The target is cytochrome oxidase complex assembly protein 1, from Pseudomonadota.

Target sequence: MSVLIEDKQNALERRWRKRSLWALLFLVPISLLSISYRDINELIRYRDMLPVDVAAGETKHYGGSDWQFQGLRKVEGIRPGRLPPGSVPIIARFVVEIGDPDLQNLWLMCAIKLTDRAGRTWYPSSVPGMPSPQPGIETCSSTAFSGAQKGERRVIEENYLVPSDVADELVATLGMHSERPFYLRFAKP

Starting minibinder sequence: MDFEELFYEIARDYYLEKRGEDFDDYVEEHHEFGFDPAIFHAVDEDEYIEFYNKLKKEYKKRQ

Predicted complex (target, then binder):
Amino acid sequence: MSVLIEDKQNALERRWRKRSLWALLFLVPISLLSISYRDINELIRYRDMLPVDVAAGETKHYGGSDWQFQGLRKVEGIRPGRLPPGSVPIIARFVVEIGDPDLQNLWLMCAIKLTDRAGRTWYPSSVPGMPSPQPGIETCSSTAFSGAQKGERRVIEENYLVPSDVADELVATLGMHSERPFYLRFAKP
Amino acid sequence: MDFEELFYEIARDYYLEKRGEDFDDYVEEHHEFGFDPAIFHAVDEDEYIEFYNKLKKEYKKRQ
């Protein structure tokens, strides 16, 4: 008689333990996501977090227009002593075919950055002794205010000053407020 | 039209009002000529958007 009672108690304990394990498998992840949802949603909306890799020579639609990365080049001929020791000036070049001409809104916070393997980033900056750009070559923000029309092709260049030890490993990225959380990450052409 | 001149003019006036002479000292120390968007990526995004809206308004007025 006691064996049947023990078997029934053991079966009930196994059923409750199994149900509790399944509940924990779902309740814990769901609870963590619910508590973090506000913070995660804010990060996604307000940061360039998700890279979209762009192959060498690929034209990619971004910010309402079609972007093609032309590459990075080191600038030579700047007088020694004009630059901080151990620095190298870099120019990033893009060709853009304008699509949607609402550039002032679409290209808000246009950020063309250079990133090393450690995840450090360099923003465009003024470089002492840099030669004047050719006529018609502008920055991203200047192009956004240029009055460029659909179908026009523009050359965009940005200047950087980087440590010489990272100059050969830099990766160019493009981010815009309107495209968040996605940003472009360009392979070298 | 000189976008960089307008950008600098509006940026200086806006951030001088918000931050006092620290913005002028920063610009003089680092790069006082031409556009440097890295300065504005280091500030609060809401302040940048306010500045950007002022820039758009002034650009339109000078068309």

All structures and binding effects described here were predicted by computation, not measured at the bench.

Step 1 made F3L and K56G in the binder, and gave a large loss of predicted affinity. In the starting design, the initial parent sequence, Phe3 of helix 1 lay against target Ser141, Ser142 and Phe145. Lys56 of helix 4 touched target Gln104 and Phe145 and hydrogen-bonded to Asn105. The variant could not be placed reliably. Removing the ring or introducing a helix-weakening glycine could each have contributed.

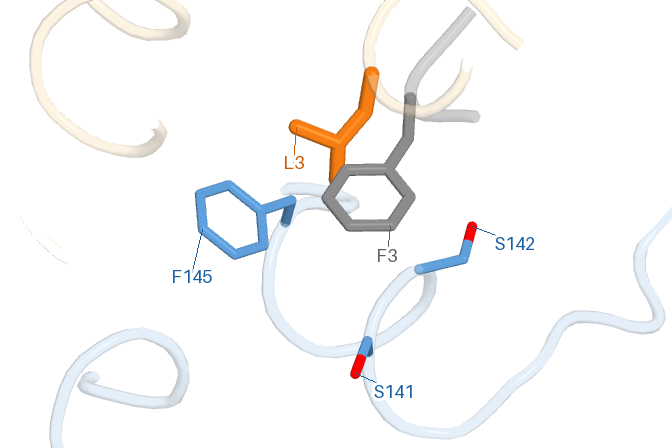
F3L beside target Ser141, Ser142 and Phe145, with the old side chain gray, the new one orange and target residues blue. Here and below, any dashes link polar atoms that lie close in one sampled model; some don't hold up in repeat predictions, and the text doesn't count them.

For step 2, F3Y with Y48M, the binding outlook was likely strongly negative. Binder Tyr48, in helix 4, had rested on target Leu108 and Met109. Methionine replaced that flat ring with a flexible chain, while position 3 gained a hydroxyl. No dependable complex emerged, and the two effects could not be separated.

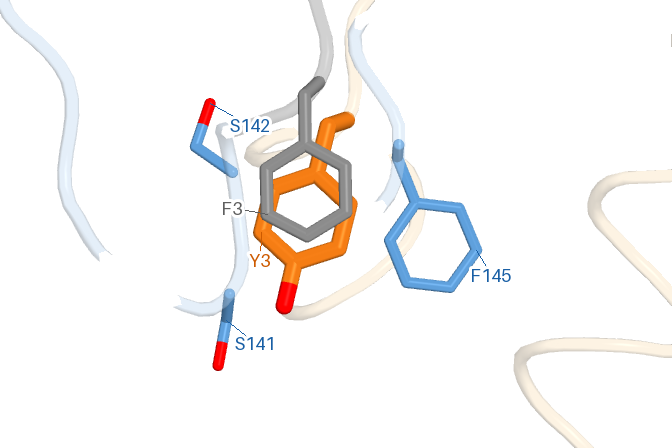
F3Y with target Ser141, Ser142 and Phe145.

In step 3, our model estimated that A38I with Y48E greatly diminished binding, leaving the binder's placement uncertain. Binder Ala38, in helix 3, had made no consistent target contact. The likelier cause was Glu48, which would put a charge against the target's nonpolar Leu108 and Met109.

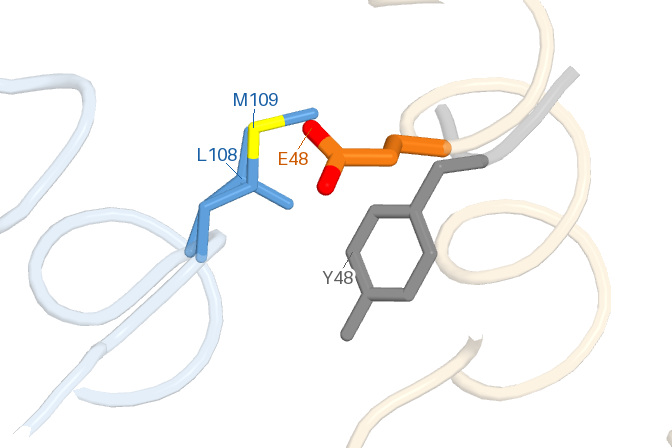
Y48E with target Leu108 and Met109.

With Y48T alone in step 4, predicted affinity fell steeply, again without a reliable bound structure. Threonine keeps a hydroxyl, but it is short, branched and less suited to helices. It probably could not cover target Leu108 and Met109 as the tyrosine ring had.

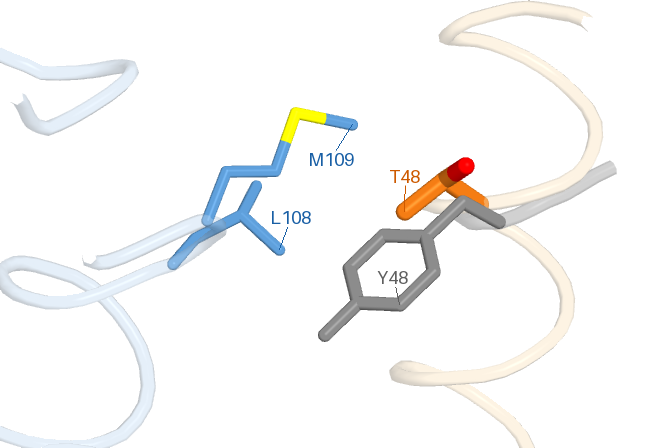
Y48T with target Leu108 and Met109.

Step 5, F40M, gave a gain in predicted affinity. Binder Phe40, in helix 3, had found no steady partner, whereas Met40 settled against target Met109. A flexible nonpolar chain may have reached a surface that the rigid ring could not. This variant became the parent sequence.

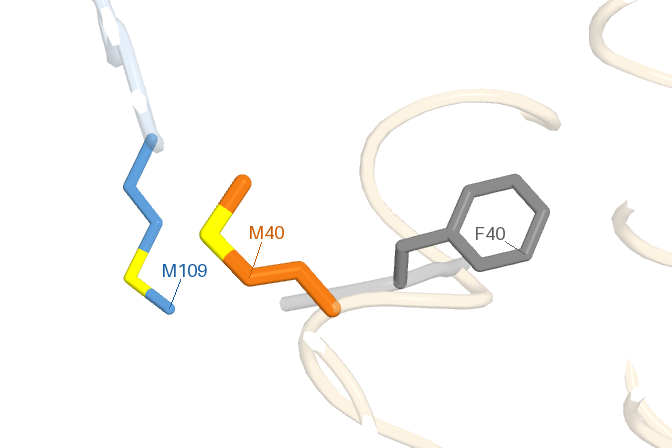
F40M with target Met109.

For I10F with Y52H in step 6, the binding forecast was negative. Binder position 10, in helix 1, had no lasting target contact in either form. In helix 4, His52 kept the tyrosine's hydrogen bond to the backbone of target Gln104 and its contacts with Leu108 and Phe145, but lost the packing against Gln104. The smaller ring perhaps filled the site less well, although Phe10 could also have disturbed the binder's fold.

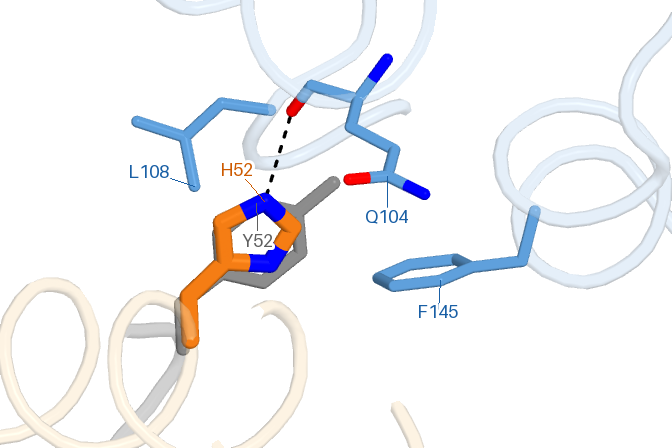
Y52H with target Gln104, Leu108 and Phe145.

Step 7 combined H41Y and L55F, which our model estimated to weaken binding. Binder His41, in helix 3, had leaned on target Tyr123. Tyr41 did not, and binder Met40 also lost touch with target Met109. In helix 4, Phe55 still met target Phe145 as leucine had, so the contacts suggested trouble along helix 3.

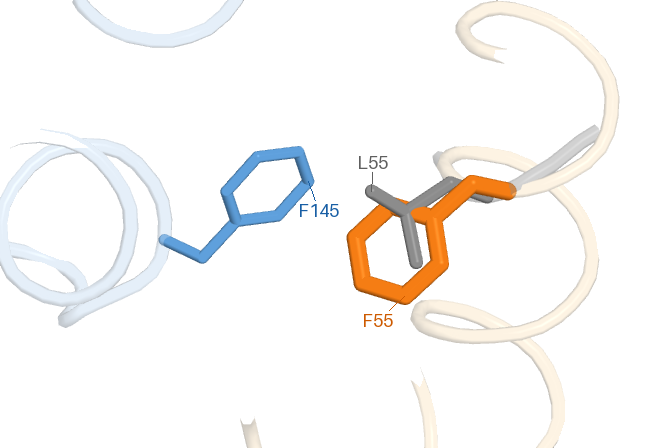
L55F with target Phe145.

With F3S in step 8, computed affinity dropped sharply, and no trustworthy binding mode remained. Serine was presumably too small and polar to replace a ring spanning target Ser141, Ser142 and Phe145. This single mutation showed that binder Phe3 mattered in its own right.

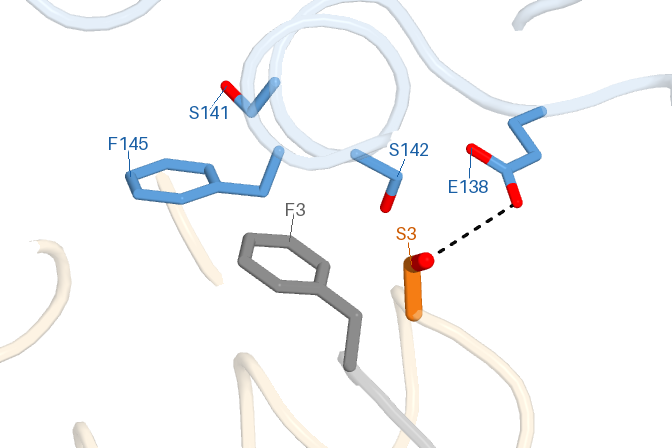
F3S with target Glu138, Ser141, Ser142 and Phe145.

Step 9, F33E with H41E, brought a large predicted loss of affinity. The binder's loop residue Phe33 and its His41 had both pressed against target Tyr123. Glu33 merely grazed target Ser125, and Glu41 hardly reached Tyr123. Carboxylates seemed poor substitutes for rings at these positions, though neither mutation was tested alone.

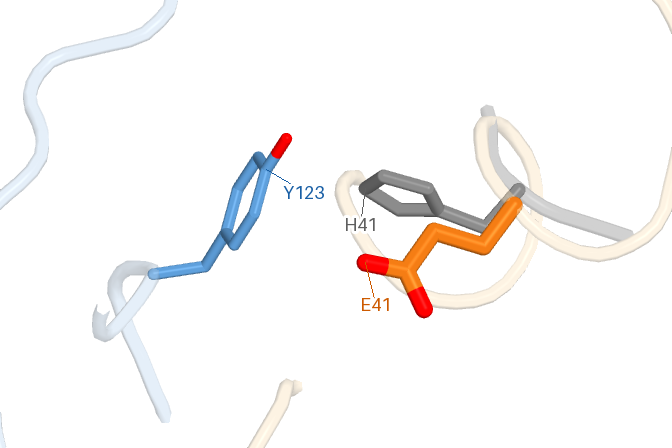
H41E with target Tyr123.

For F3V with E45S in step 10, the predicted outlook for binding was much worse. Binder Glu45, in helix 4, had lain against target Tyr46 and Met109 and formed a salt bridge with Arg180. The variant bound in a different modelled orientation, with Ser45 lacking a regular partner and Val3 only brushing target Leu50. Shortening both side chains plausibly removed anchors for the original arrangement.

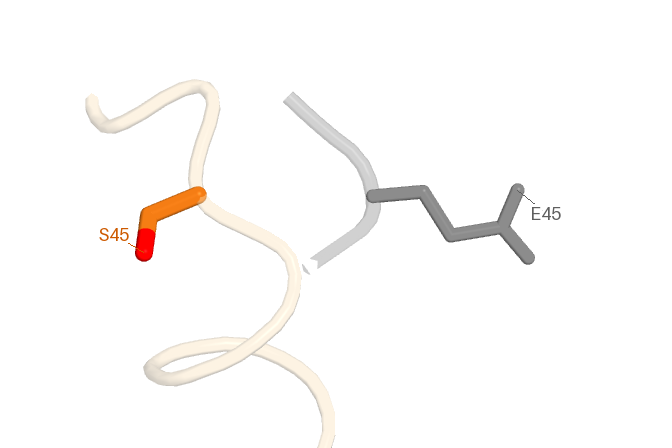
E45S, with the earlier binder overlaid on the new pose and no target residue near enough to draw.

In step 11, our model estimated that E45I with Y48F severely reduced binding, and it found no convincing complex. Isoleucine could not form the salt bridge to target Arg180. Phenylalanine kept a ring suited to target Leu108 and Met109, so the lost charge was a plausible cause, but the missing hydroxyl could also have mattered.

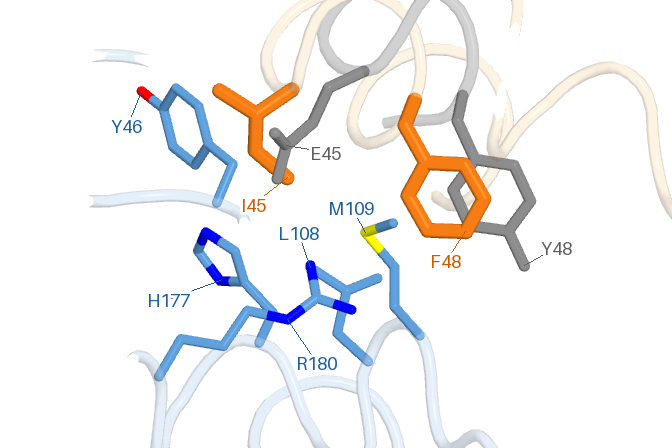
E45I and Y48F with target Tyr46, Leu108, Met109, His177 and Arg180.

With Y52I in step 12, expected affinity fell heavily and the binder's position became uncertain. Isoleucine is hydrophobic, but its side chain cannot hydrogen-bond to the backbone of target Gln104, and it offers no ring to Leu108 and Phe145. Nonpolar bulk alone appeared insufficient here.

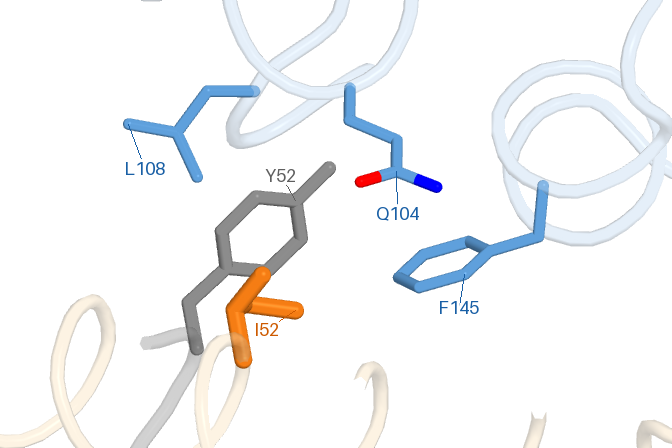
Y52I with target Gln104, Leu108 and Phe145.

Step 13, H41I with Y52L, gave a large loss of modelled affinity and no reliable placement. Aliphatic side chains replaced both the ring beside target Tyr123 and the ring bonded to target Gln104. Leucine probably shared isoleucine's shortcomings at binder position 52, though Ile41 may have added to the damage.

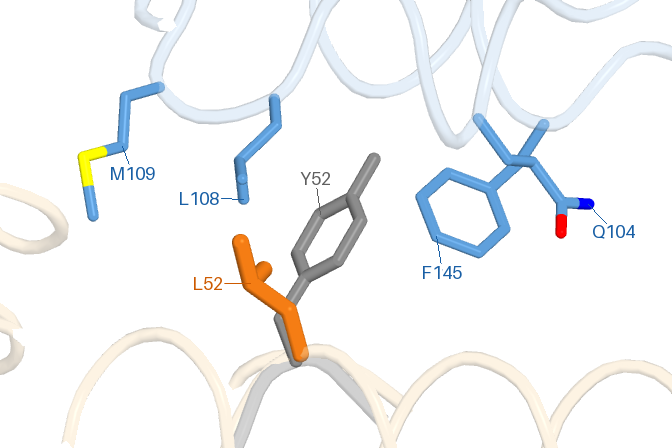
Y52L with target Gln104, Leu108, Met109 and Phe145.

For P37A with M40Y in step 14, the binding outlook was likely neutral. In binder helix 3, Ala37 skimmed target Tyr123 and Pro124 as proline had, and Tyr40 preserved the contact with target Met109. Binder Asp36 gained contact with target Ser141 but also approached the like-charged Glu158, effects that may have cancelled. The parent sequence kept Pro37 and Met40.

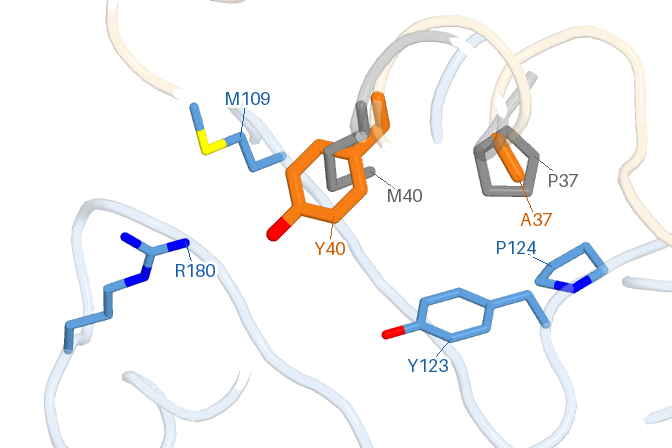
M40Y and P37A with target Met109, Tyr123, Pro124 and Arg180.

Step 15 paired H41I with L55E, and our model estimated far weaker binding, with no well-defined complex. Binder Leu55 had offered a nonpolar surface to target Phe145, where a carboxylate would be costly to bury. The histidine ring beside target Tyr123 was removed too, so either mutation could have been responsible.

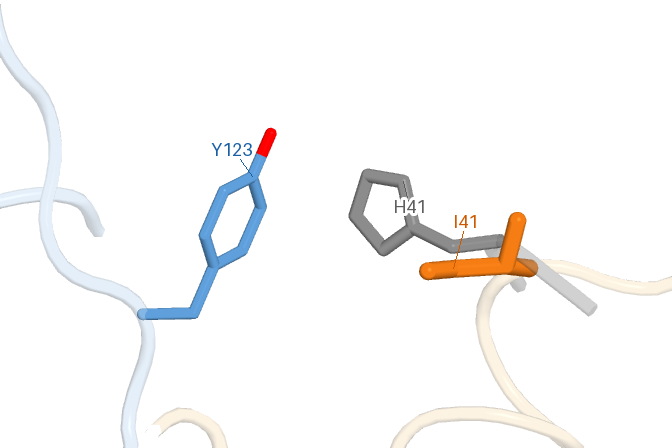
H41I with target Tyr123.

With H31P and P37E in step 16, predicted affinity rose. Binder Glu37 lay against target Tyr123, which proline had only skimmed. In the binder's loop, Pro31 lightly touched target Ser125 and Ser126, whereas His31 had lacked a stable contact. Glutamate's longer reach may have helped, as may a stiffer loop. Both mutations entered the parent sequence.

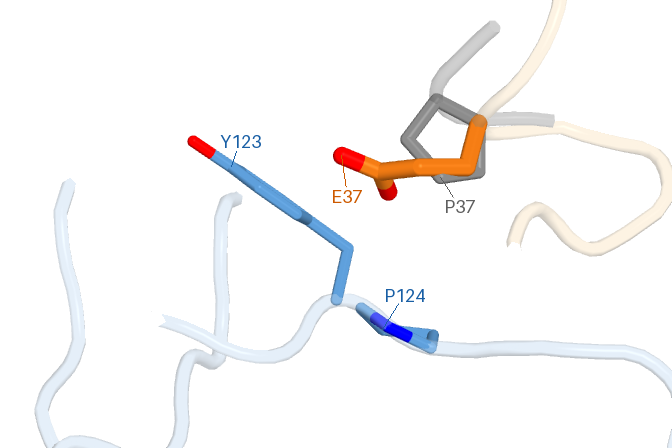
P37E with target Tyr123 and Pro124.

Step 17, D36E with K60N, produced a gain in computed affinity. Binder Asp36, in helix 3, had touched and hydrogen-bonded to target Ser141, and the longer Glu36 bonded to Thr139 instead. In helix 4, Asn60 formed a hydrogen bond to target Gln104, where Lys60 had made no persistent contact. Either polar group may have been better positioned, and both were carried forward.

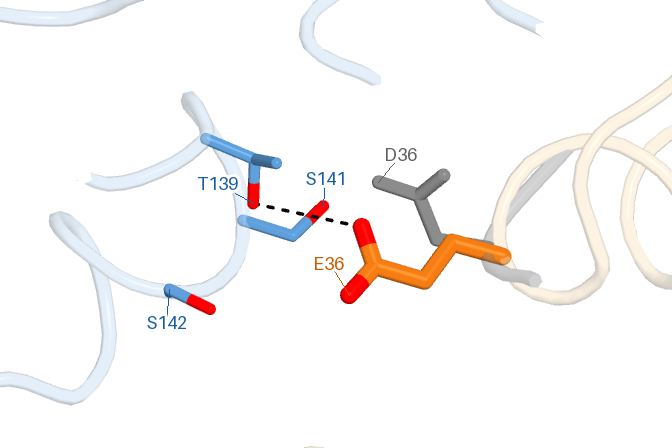
D36E with target Thr139, Ser141 and Ser142.

For E37R in step 18, the binding forecast was strongly negative. Binder Arg37 still met target Tyr123 but lost glutamate's contact with Pro124, and binder His41 no longer rested on Tyr123. The larger, oppositely charged side chain may have disrupted the packing around that ring.

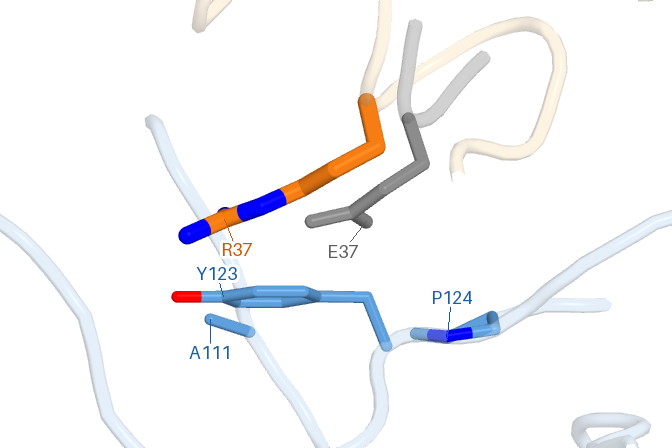
E37R with target Ala111, Tyr123 and Pro124.

The best design overall was the step 17 variant, carrying H31P, D36E, P37E, M40 from F40M, and K60N. It was predicted to bind far better than the starting design, with a confidently modelled interface.

Final sequence: MDFEELFYEIARDYYLEKRGEDFDDYVEEHPEFGFEEAIMHAVDEDEYIEFYNKLKKEYNKRQ

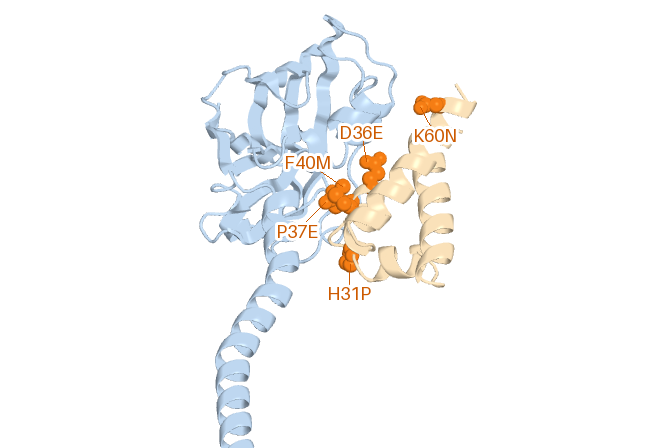
The whole final complex, with the target pale blue, the binder pale orange and side chains that differ from the start as orange spheres.

Taken together, the predictions favored a binder that covered target Leu108, Met109 and Phe145 with aromatic and nonpolar side chains. Single mutations gave the clearest support for binder Phe3, Tyr48 and Tyr52, the last combining a broad ring with a hydrogen bond to the target's Gln104 backbone. Binder Leu55, Lys56 and the unvaried Tyr59 also surrounded target Phe145. At binder position 40, methionine beat phenylalanine, while tyrosine was tolerated alongside P37A.

Around target Tyr123, the predictions favored binder Phe33, His41 and Glu37. The preferred polar contacts joined binder Glu45 to target Arg180, Lys56 to target Asn105, Glu36 to target Thr139 and Asn60 to target Gln104, although these were tested only in paired mutations. The predictions argued against giving up the rings at binder positions 3, 48 and 52, against arginine at 37 and, less certainly, against removing the charge at 45 or placing glutamate at 33, 41 or 55.